# Editing a nanobody against a PepSY domain-containing protein

The starting design is a nanobody (VHH) that rests mainly through its CDR2 and CDR3 loops on a PepSY domain-containing protein from Halotalea alkalilenta.

Target sequence: MALTWSIAPARAELDQNDALDLTEQGKILPLEEIIAQARHFHEGKLIEAMLEYHAPHYVYRLEILDEHGQVWDVLFDAASGERITTE

Starting design: QVQLQESGGGLVQAGGSLRLSCAVSGSTLRLLLLDWYRQAPGKQRELVASLLRTGGALYADSVKGRFTITRDNAKNTVYLQMNSLKPEDTAVYYCHAIYLSSTTFFSFDEYWGQGTQVTVSS

A model of the two together, with the target as the first chain:
Amino acid sequence: MALTWSIAPARAELDQNDALDLTEQGKILPLEEIIAQARHFHEGKLIEAMLEYHAPHYVYRLEILDEHGQVWDVLFDAASGERITTE
Amino acid sequence: QVQLQESGGGLVQAGGSLRLSCAVSGSTLRLLLLDWYRQAPGKQRELVASLLRTGGALYADSVKGRFTITRDNAKNTVYLQMNSLKPEDTAVYYCHAIYLSSTTFFSFDEYWGQGTQVTVSS
């Protein structure tokens, strides 16, 4: 029988203090490093970031406004810093 | 409104040292993500050094062991000490700051200084 519990929305959003704690514990990379990596993929304006928990992984989500006015969501595995492509 | 003003650039011979300063107004340093970028002609702007909120710093591989980023909270100033300078360090150096809100979402206000030229002659 499959487990029949509701999957919580993937909005286990973590605040900045949680992000600092996880960084100090070595569980995720510093936000500063992730921001630097994001600029290699998009030369747009960074407008927002979010740390999310998608058990058992932590994910940084960054929003970048490109030169054409389009907003991109760019995802990184917070522990490894690798870009996550969902498509 | 956060403002950043760099100083300390100039001409220096290879092997020499310079210290760049970035005076910050409009916010205390504690509320900011602070780093230095540089851009040589015809190249992409690249991260040089970043202060970590957890303490310590990150450095580009090309500058590790030669450059040191620090801050003085009392003077509201960020520094980049550059030692053992090489001609390839020639670039405009930019102080950069991001203000992070204390909400569940990290809303970014991003600020750049005007830049200071560093020229390293052989």

Residues are numbered sequentially along each chain, not by an antibody scheme. In CDR3, Phe106 and Phe108 lie along a target strand, making backbone hydrogen bonds with its Ala49 and Ile47 respectively. In CDR2, Leu52, Arg53 and Leu58 meet the acidic start of a target helix, around Glu32 and Glu33. The binder's Tyr37 and Glu110 reach target Arg39.

All structures and outcomes here are computational predictions of the interface, not measurements. Each design is made from, and compared with, the best design so far.

## Leu58Gln/Ser101Tyr

The binder's Leu58, in CDR2, rests against target Glu33, and its Ser101, in CDR3, has a backbone hydrogen bond with target Gln16. Should the binder carry Leu58Gln/Ser101Tyr, its affinity is predicted to fall.

No reliable pose emerges, so the new contacts are unknown. Lost nonpolar packing or the bulk of tyrosine could be responsible. The starting design stays.

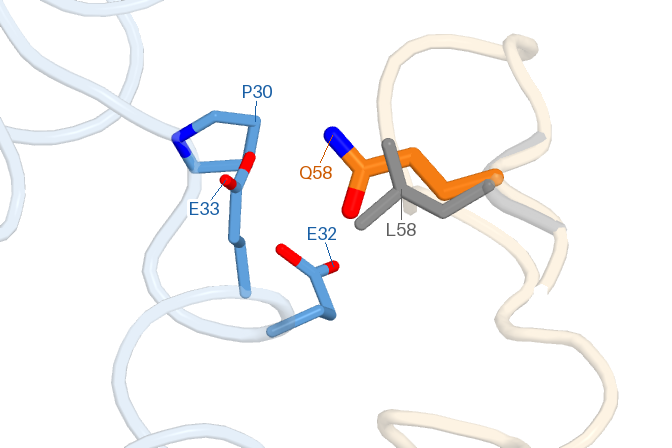
Leu58Gln near target Pro30, Glu32 and Glu33, overlaid on the earlier pose, with the old side chain gray, the new one orange and target residues blue. Each close-up shows one of several predicted models, with close polar atoms joined by dashes; the description keeps to bonds found in a majority of the models.

## Leu58Arg/Thr103Arg/Ser107Asn

This design replaces Leu58, next to target Glu33, and two CDR3 residues: Thr103 grazes target Asp15 and Gln16, and Ser107 grazes target Ile47 and Glu48. If these edits are made, modelled binding is compromised.

The binder cannot be placed with confidence, and the edits are dropped. Both designs lacking Leu58 fare worse, which suggests that its packing matters, though neither changes it alone.

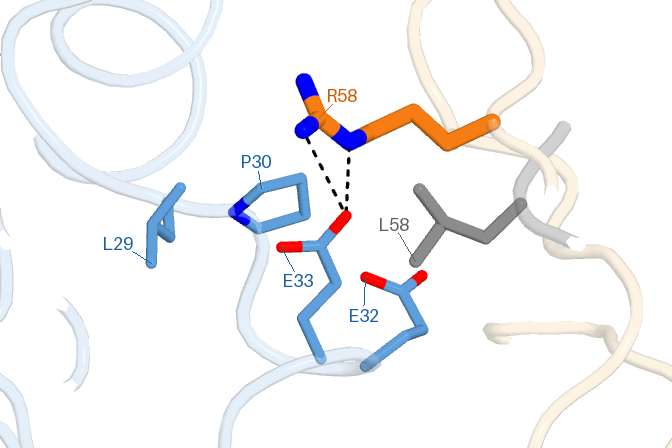
Leu58Arg beside target Leu29, Pro30, Glu32 and Glu33.

## Leu52Met/Phe108His

In CDR2, Leu52 touches target Pro30 and Glu32, while Phe108 of CDR3 covers the target strand from Leu46 to Ala49. In the Leu52Met/Phe108His design, the predicted interaction is weakened.

The pose is uncertain. Histidine may be too polar for this largely nonpolar stretch of strand, but the flexible methionine could also contribute. Neither edit is kept.

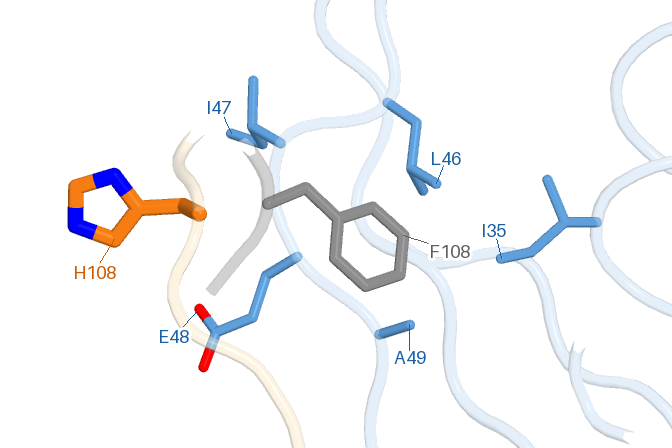
Phe108His with target Ile35 and Leu46 through Ala49.

## Thr104Asn

Thr104, in CDR3, only brushes target Glu13 and Leu14. The upshot for Thr104Asn: it is expected to bind about the same.

Asn104 lightly touches target Gln16. Binder Phe105 loses its contact with target Glu48, and binder Phe108 its backbone bond to target Ile47. The contacts do not explain why these losses cost so little. Threonine stays.

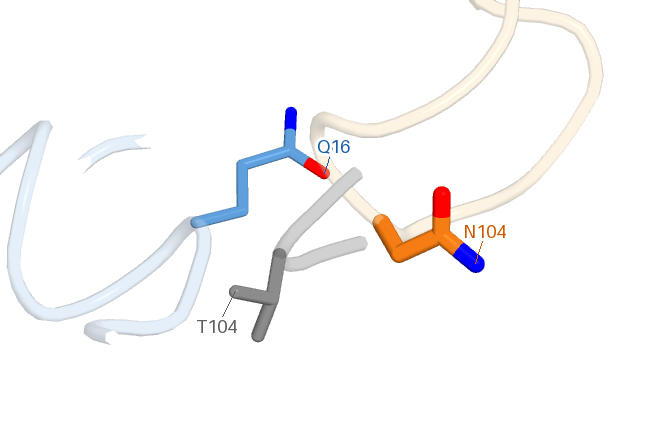
Thr104Asn near target Gln16, with the old binder overlaid on the new pose.

## Thr103Ser/Phe105Pro

Two edits are made in CDR3: Thr103Ser, where threonine skims target Asp15 and Gln16, and Phe105Pro, where the ring lies against target Glu13, Glu48 and Met50. The predicted outcome for binding is an improvement.

Ser103 settles against target Gln16, and Pro105 still meets target Glu48 and Met50, although framework Gln44 loses its hydrogen bond to target Glu43. Proline restricts the backbone and may hold the loop in shape for strand pairing, but its share cannot be separated from serine's. Both edits are carried forward.

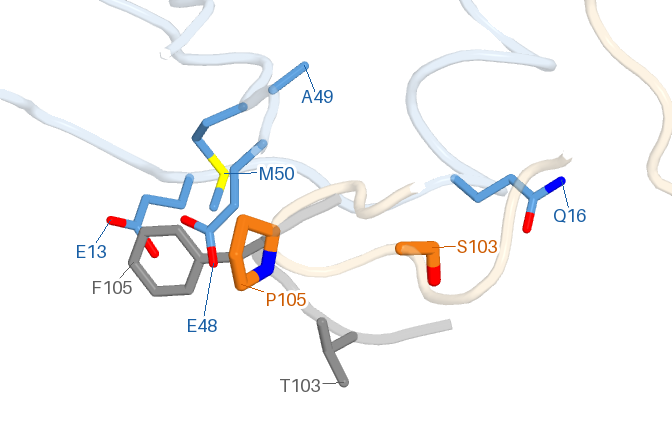
Phe105Pro and Thr103Ser with target Glu13, Gln16, Glu48, Ala49 and Met50.

## Ser50Gln/Leu52Tyr

In CDR2, Ser50 has no lasting target contact, and Leu52 now lies against target Glu32 and Glu33. Ser50Gln/Leu52Tyr in the binder: predicted to bind more poorly than the best design so far.

There is no dependable pose to inspect. Both replacements are larger and may crowd the place where CDR2 meets the helix. They are discarded.

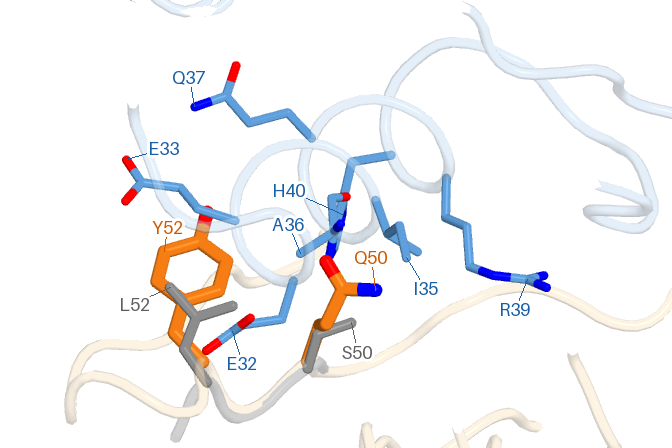
Leu52Tyr and Ser50Gln overlaid on the earlier pose, near target residues including Glu32, Glu33, Ala36 and Arg39.

## Leu52Lys

Here the binder's Leu52 changes alone, putting a positive charge where leucine touches target Glu32 and Glu33. Should the binder carry Leu52Lys, its affinity is expected to fall sharply.

The design finds no convincing pose despite the complementary charges. The site probably needs leucine's shape against the carbon portions of the glutamates, and partly burying a lysine would cost it favorable contact with water. Leucine stays.

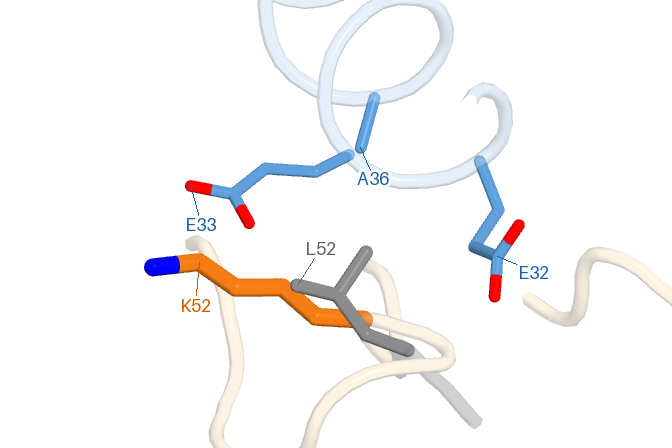
Leu52Lys overlaid on the earlier pose, with target Glu32, Glu33 and Ala36.

## Arg53Ala

Arg53, in CDR2, forms a salt bridge with target Glu32. If it is cut back to alanine, computed binding is improved.

Ala53 hardly reaches Glu32, but binder Leu32 gains contact with that glutamate, and binder Thr54 with target Pro30. Removing the long side chain may let the loops sit closer, which could be worth more than a salt bridge that competes with water. The edit is kept.

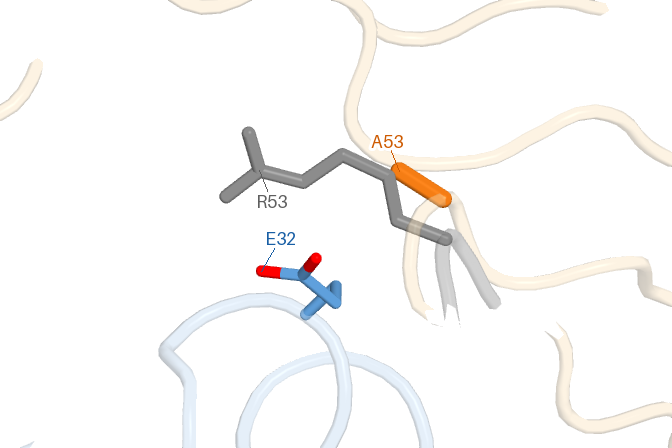
Arg53Ala beside target Glu32.

## Arg30Ala/Thr54Lys

Arg30 of CDR1 has only glancing contact with target Gln16 and Leu20, whereas Thr54 of CDR2 sits against target Pro30 and Glu32. In the Arg30Ala/Thr54Lys design, the modelled interaction is greatly weakened.

No pose is trustworthy enough to show new contacts. A long, charged lysine may fit badly at the start of the helix, though losing Arg30 could also matter. Both edits are dropped.

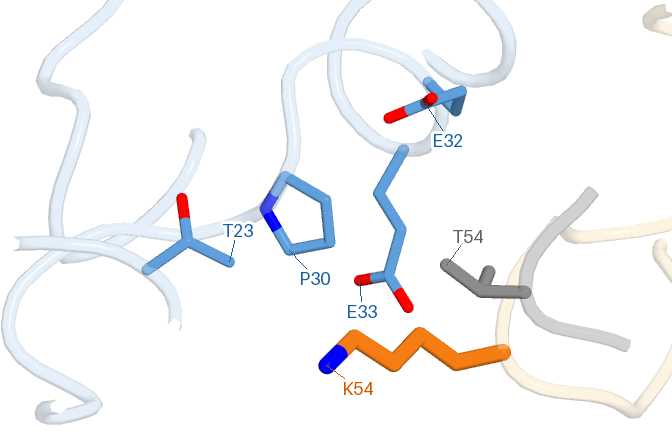
Thr54Lys with target Thr23, Pro30, Glu32 and Glu33.

## Gly56Arg

Gly56, in CDR2, has no side chain and no consistent contact with the target. The upshot for Gly56Arg: it is predicted to bind better.

Arg56 forms a salt bridge with target Glu33. Positive charge probably helps here because it reaches the acidic helix without displacing a side chain that already fits against it. This becomes the best design so far.

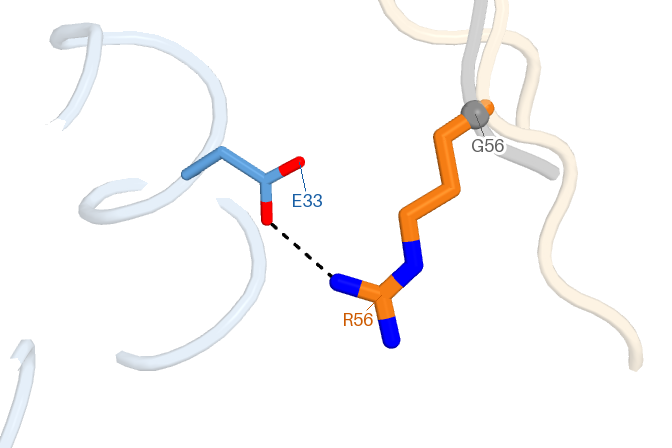
Gly56Arg beside target Glu33.

## Leu52Lys alongside Ala53 and Arg56

Leu52Lys is made in the altered CDR2, where leucine touches target Ala36 as well as Glu32 and Glu33. The computed outcome for binding is a steep decline.

Again the pose is unresolved. Lysine fares badly with or without Arg53 next to it, so repulsion from that neighbor is an unlikely explanation, and lost nonpolar packing a more plausible one. Leu52 is retained.

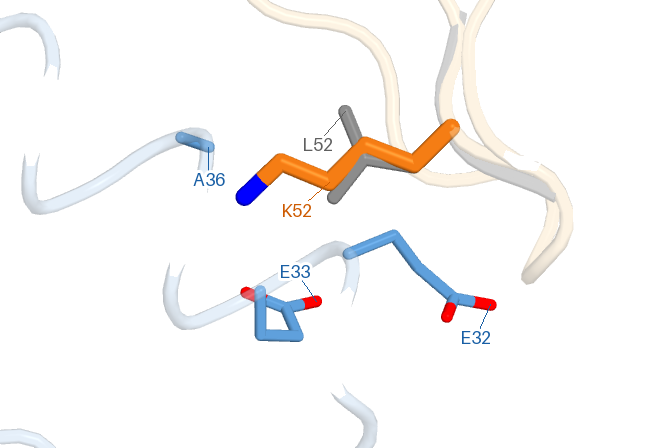
Leu52Lys near target Glu32, Glu33 and Ala36, superimposed on the earlier pose.

## Thr54Asn/Phe106Trp/Ser107Arg

In CDR2, Thr54 touches target Pro30 and Glu32. In CDR3, Phe106 lies against target Gln16, Leu31 and Ala49, and Ser107 grazes target Ile47. Thr54Asn/Phe106Trp/Ser107Arg in the binder: expected to bind better than the best design so far.

Trp106 keeps phenylalanine's contacts and backbone bond, and adds target Ala19, Met50, Leu51 and Tyr60. Asn54 rests on target Glu32, with a backbone hydrogen bond to it and another hydrogen bond to target Glu33. Arg107 only brushes target Ile47 and Glu48.

Elsewhere, binder Leu32 gains target Leu31, binder Ala53 closes on target Glu32, binder Leu33 trades target Glu32 for Arg39, and binder Ser103 leaves target Gln16. The larger ring plausibly fills the space between helices and strand, while asparagine suits the polar helix end. This design alone cannot divide the credit, and all three edits are carried forward.

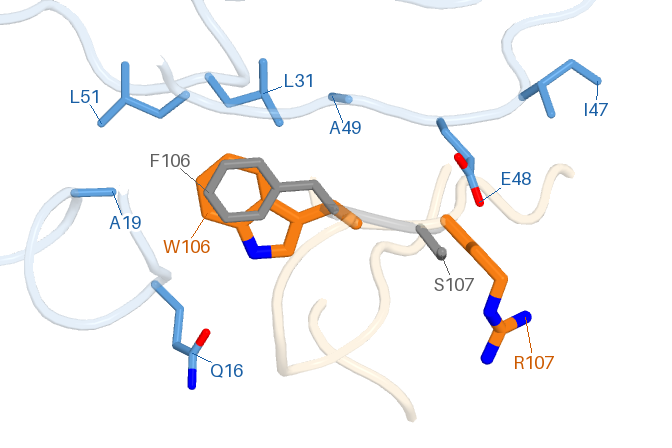
Phe106Trp and Ser107Arg with target Gln16, Ala19, Leu31, Ile47, Glu48, Ala49 and Leu51.

## Leu52Ile

The binder's Leu52 still touches target Glu32, Glu33 and Ala36. Isoleucine has the same size but branches nearer the backbone. Should the binder carry Leu52Ile, its predicted affinity falls.

Ile52 keeps both glutamates but misses Ala36. Binder Leu58 picks up that contact, while binder Leu32, Leu33 and Ala53 lose target Leu31, Arg39 and Glu32 respectively. Shape seems to matter as well as nonpolar character, so leucine stays.

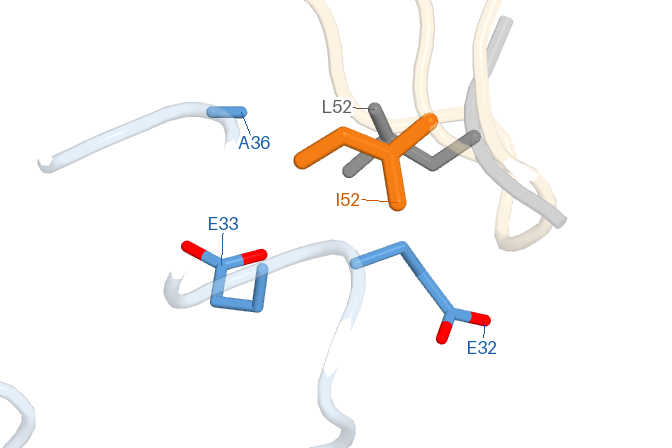
Leu52Ile with target Glu32, Glu33 and Ala36.

## Ser102Ala

Ser102, in CDR3, makes marginal contact with target Gln16. If Ser102Ala is made, modelled binding is essentially untouched.

Alanine meets Gln16 just as lightly, suggesting that the hydroxyl contributes little. The edit is not adopted.

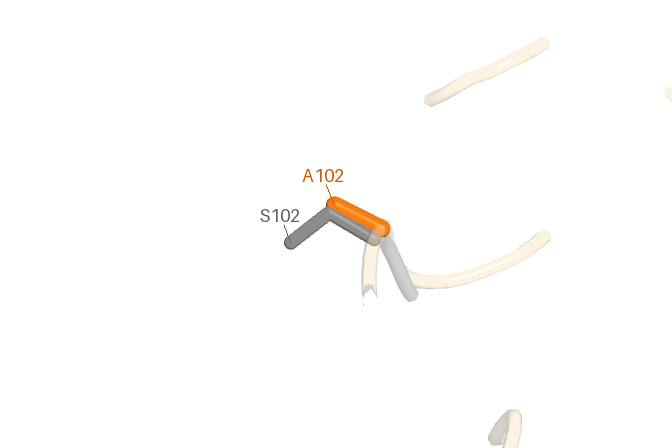
Ser102Ala, with no target residue near enough to draw.

## Ser102Ala/Trp106Phe

Ser102Ala, on the fringe of target Gln16, is now paired with Trp106Phe, where tryptophan spans target Gln16, Ala19, Leu31, Ala49 to Leu51, and Tyr60. In this design, the computed interaction is weakened.

Ala102 has no stable contact. Phe106 keeps the backbone bond but misses target Ala19, Met50 and Leu51. Binder Leu32, Leu33 and Leu100 also lose contacts on the helix, though binder Ser103 regains target Gln16. Since Ser102Ala alone changes little, the smaller ring is the likely cause. Neither edit is kept.

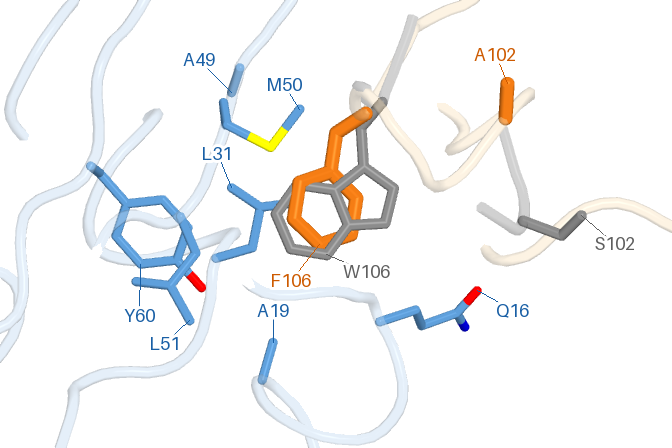
Trp106Phe and Ser102Ala with target Gln16, Ala19, Leu31, Ala49, Met50, Leu51 and Tyr60.

## Leu100Trp

Leu100, in CDR3, makes a nonpolar contact with target Leu31. The upshot for Leu100Trp: it is predicted to bind far worse.

Trp100 touches target Leu31 and Gln16, and binder Ser103 and Trp106 gain target Gln16 and Asp15 respectively. However, binder Thr104 loses its contact with Asp15 and its hydrogen bonds to Gln16. The bulky ring probably disturbs polar interactions that the added packing cannot replace. Leucine stays.

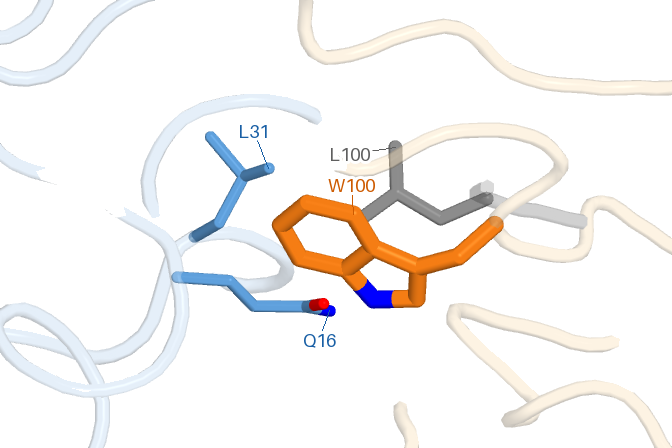
Leu100Trp with target Gln16 and Leu31.

## The final design and what the target wants

The best design overall carries Arg53Ala/Thr54Asn/Gly56Arg/Thr103Ser/Phe105Pro/Phe106Trp/Ser107Arg. It is predicted to bind far better than the starting design, with a confidently modelled interface.

Final sequence: QVQLQESGGGLVQAGGSLRLSCAVSGSTLRLLLLDWYRQAPGKQRELVASLLANGRALYADSVKGRFTITRDNAKNTVYLQMNSLKPEDTAVYYCHAIYLSSSTPWRFDEYWGQGTQVTVSS

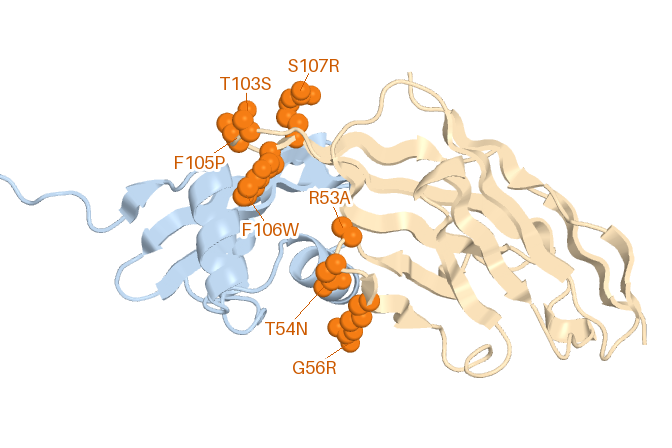
The final complex, with the target pale blue, the binder pale orange and side chains that differ from the start as orange spheres.

Along the target strand, the predictions favor aromatic residues at binder positions 106 and 108, with backbones bonded to target Ala49 and Ile47. Tryptophan is preferred to phenylalanine at 106, while Phe108 bridges the strand and target Leu31 and Ile35. Nearby, they favor a modest nonpolar residue such as Leu100, leaving binder Thr104 able to hydrogen-bond to target Gln16. The binder's Ser103 and Pro105 are supported only as a pair.

On the acidic helix, they favor a close-fitting CDR2: leucine at 52, a small residue at 53 and arginine at 56 reaching target Glu33. Binder Asn54 adds hydrogen bonds, though its effect is not isolated. In CDR1, Leu32 and Leu33 cover target Ile35, and Asp35 forms a salt bridge with target Arg39.

The clearest things to avoid in the binder are lysine or isoleucine at 52 and tryptophan at 100. Lysine at 54, histidine at 108 and replacements of Leu58 are suspect, but appear only in combined edits. Despite this surface's acidity, the predictions favor positive charge only where it leaves close packing intact.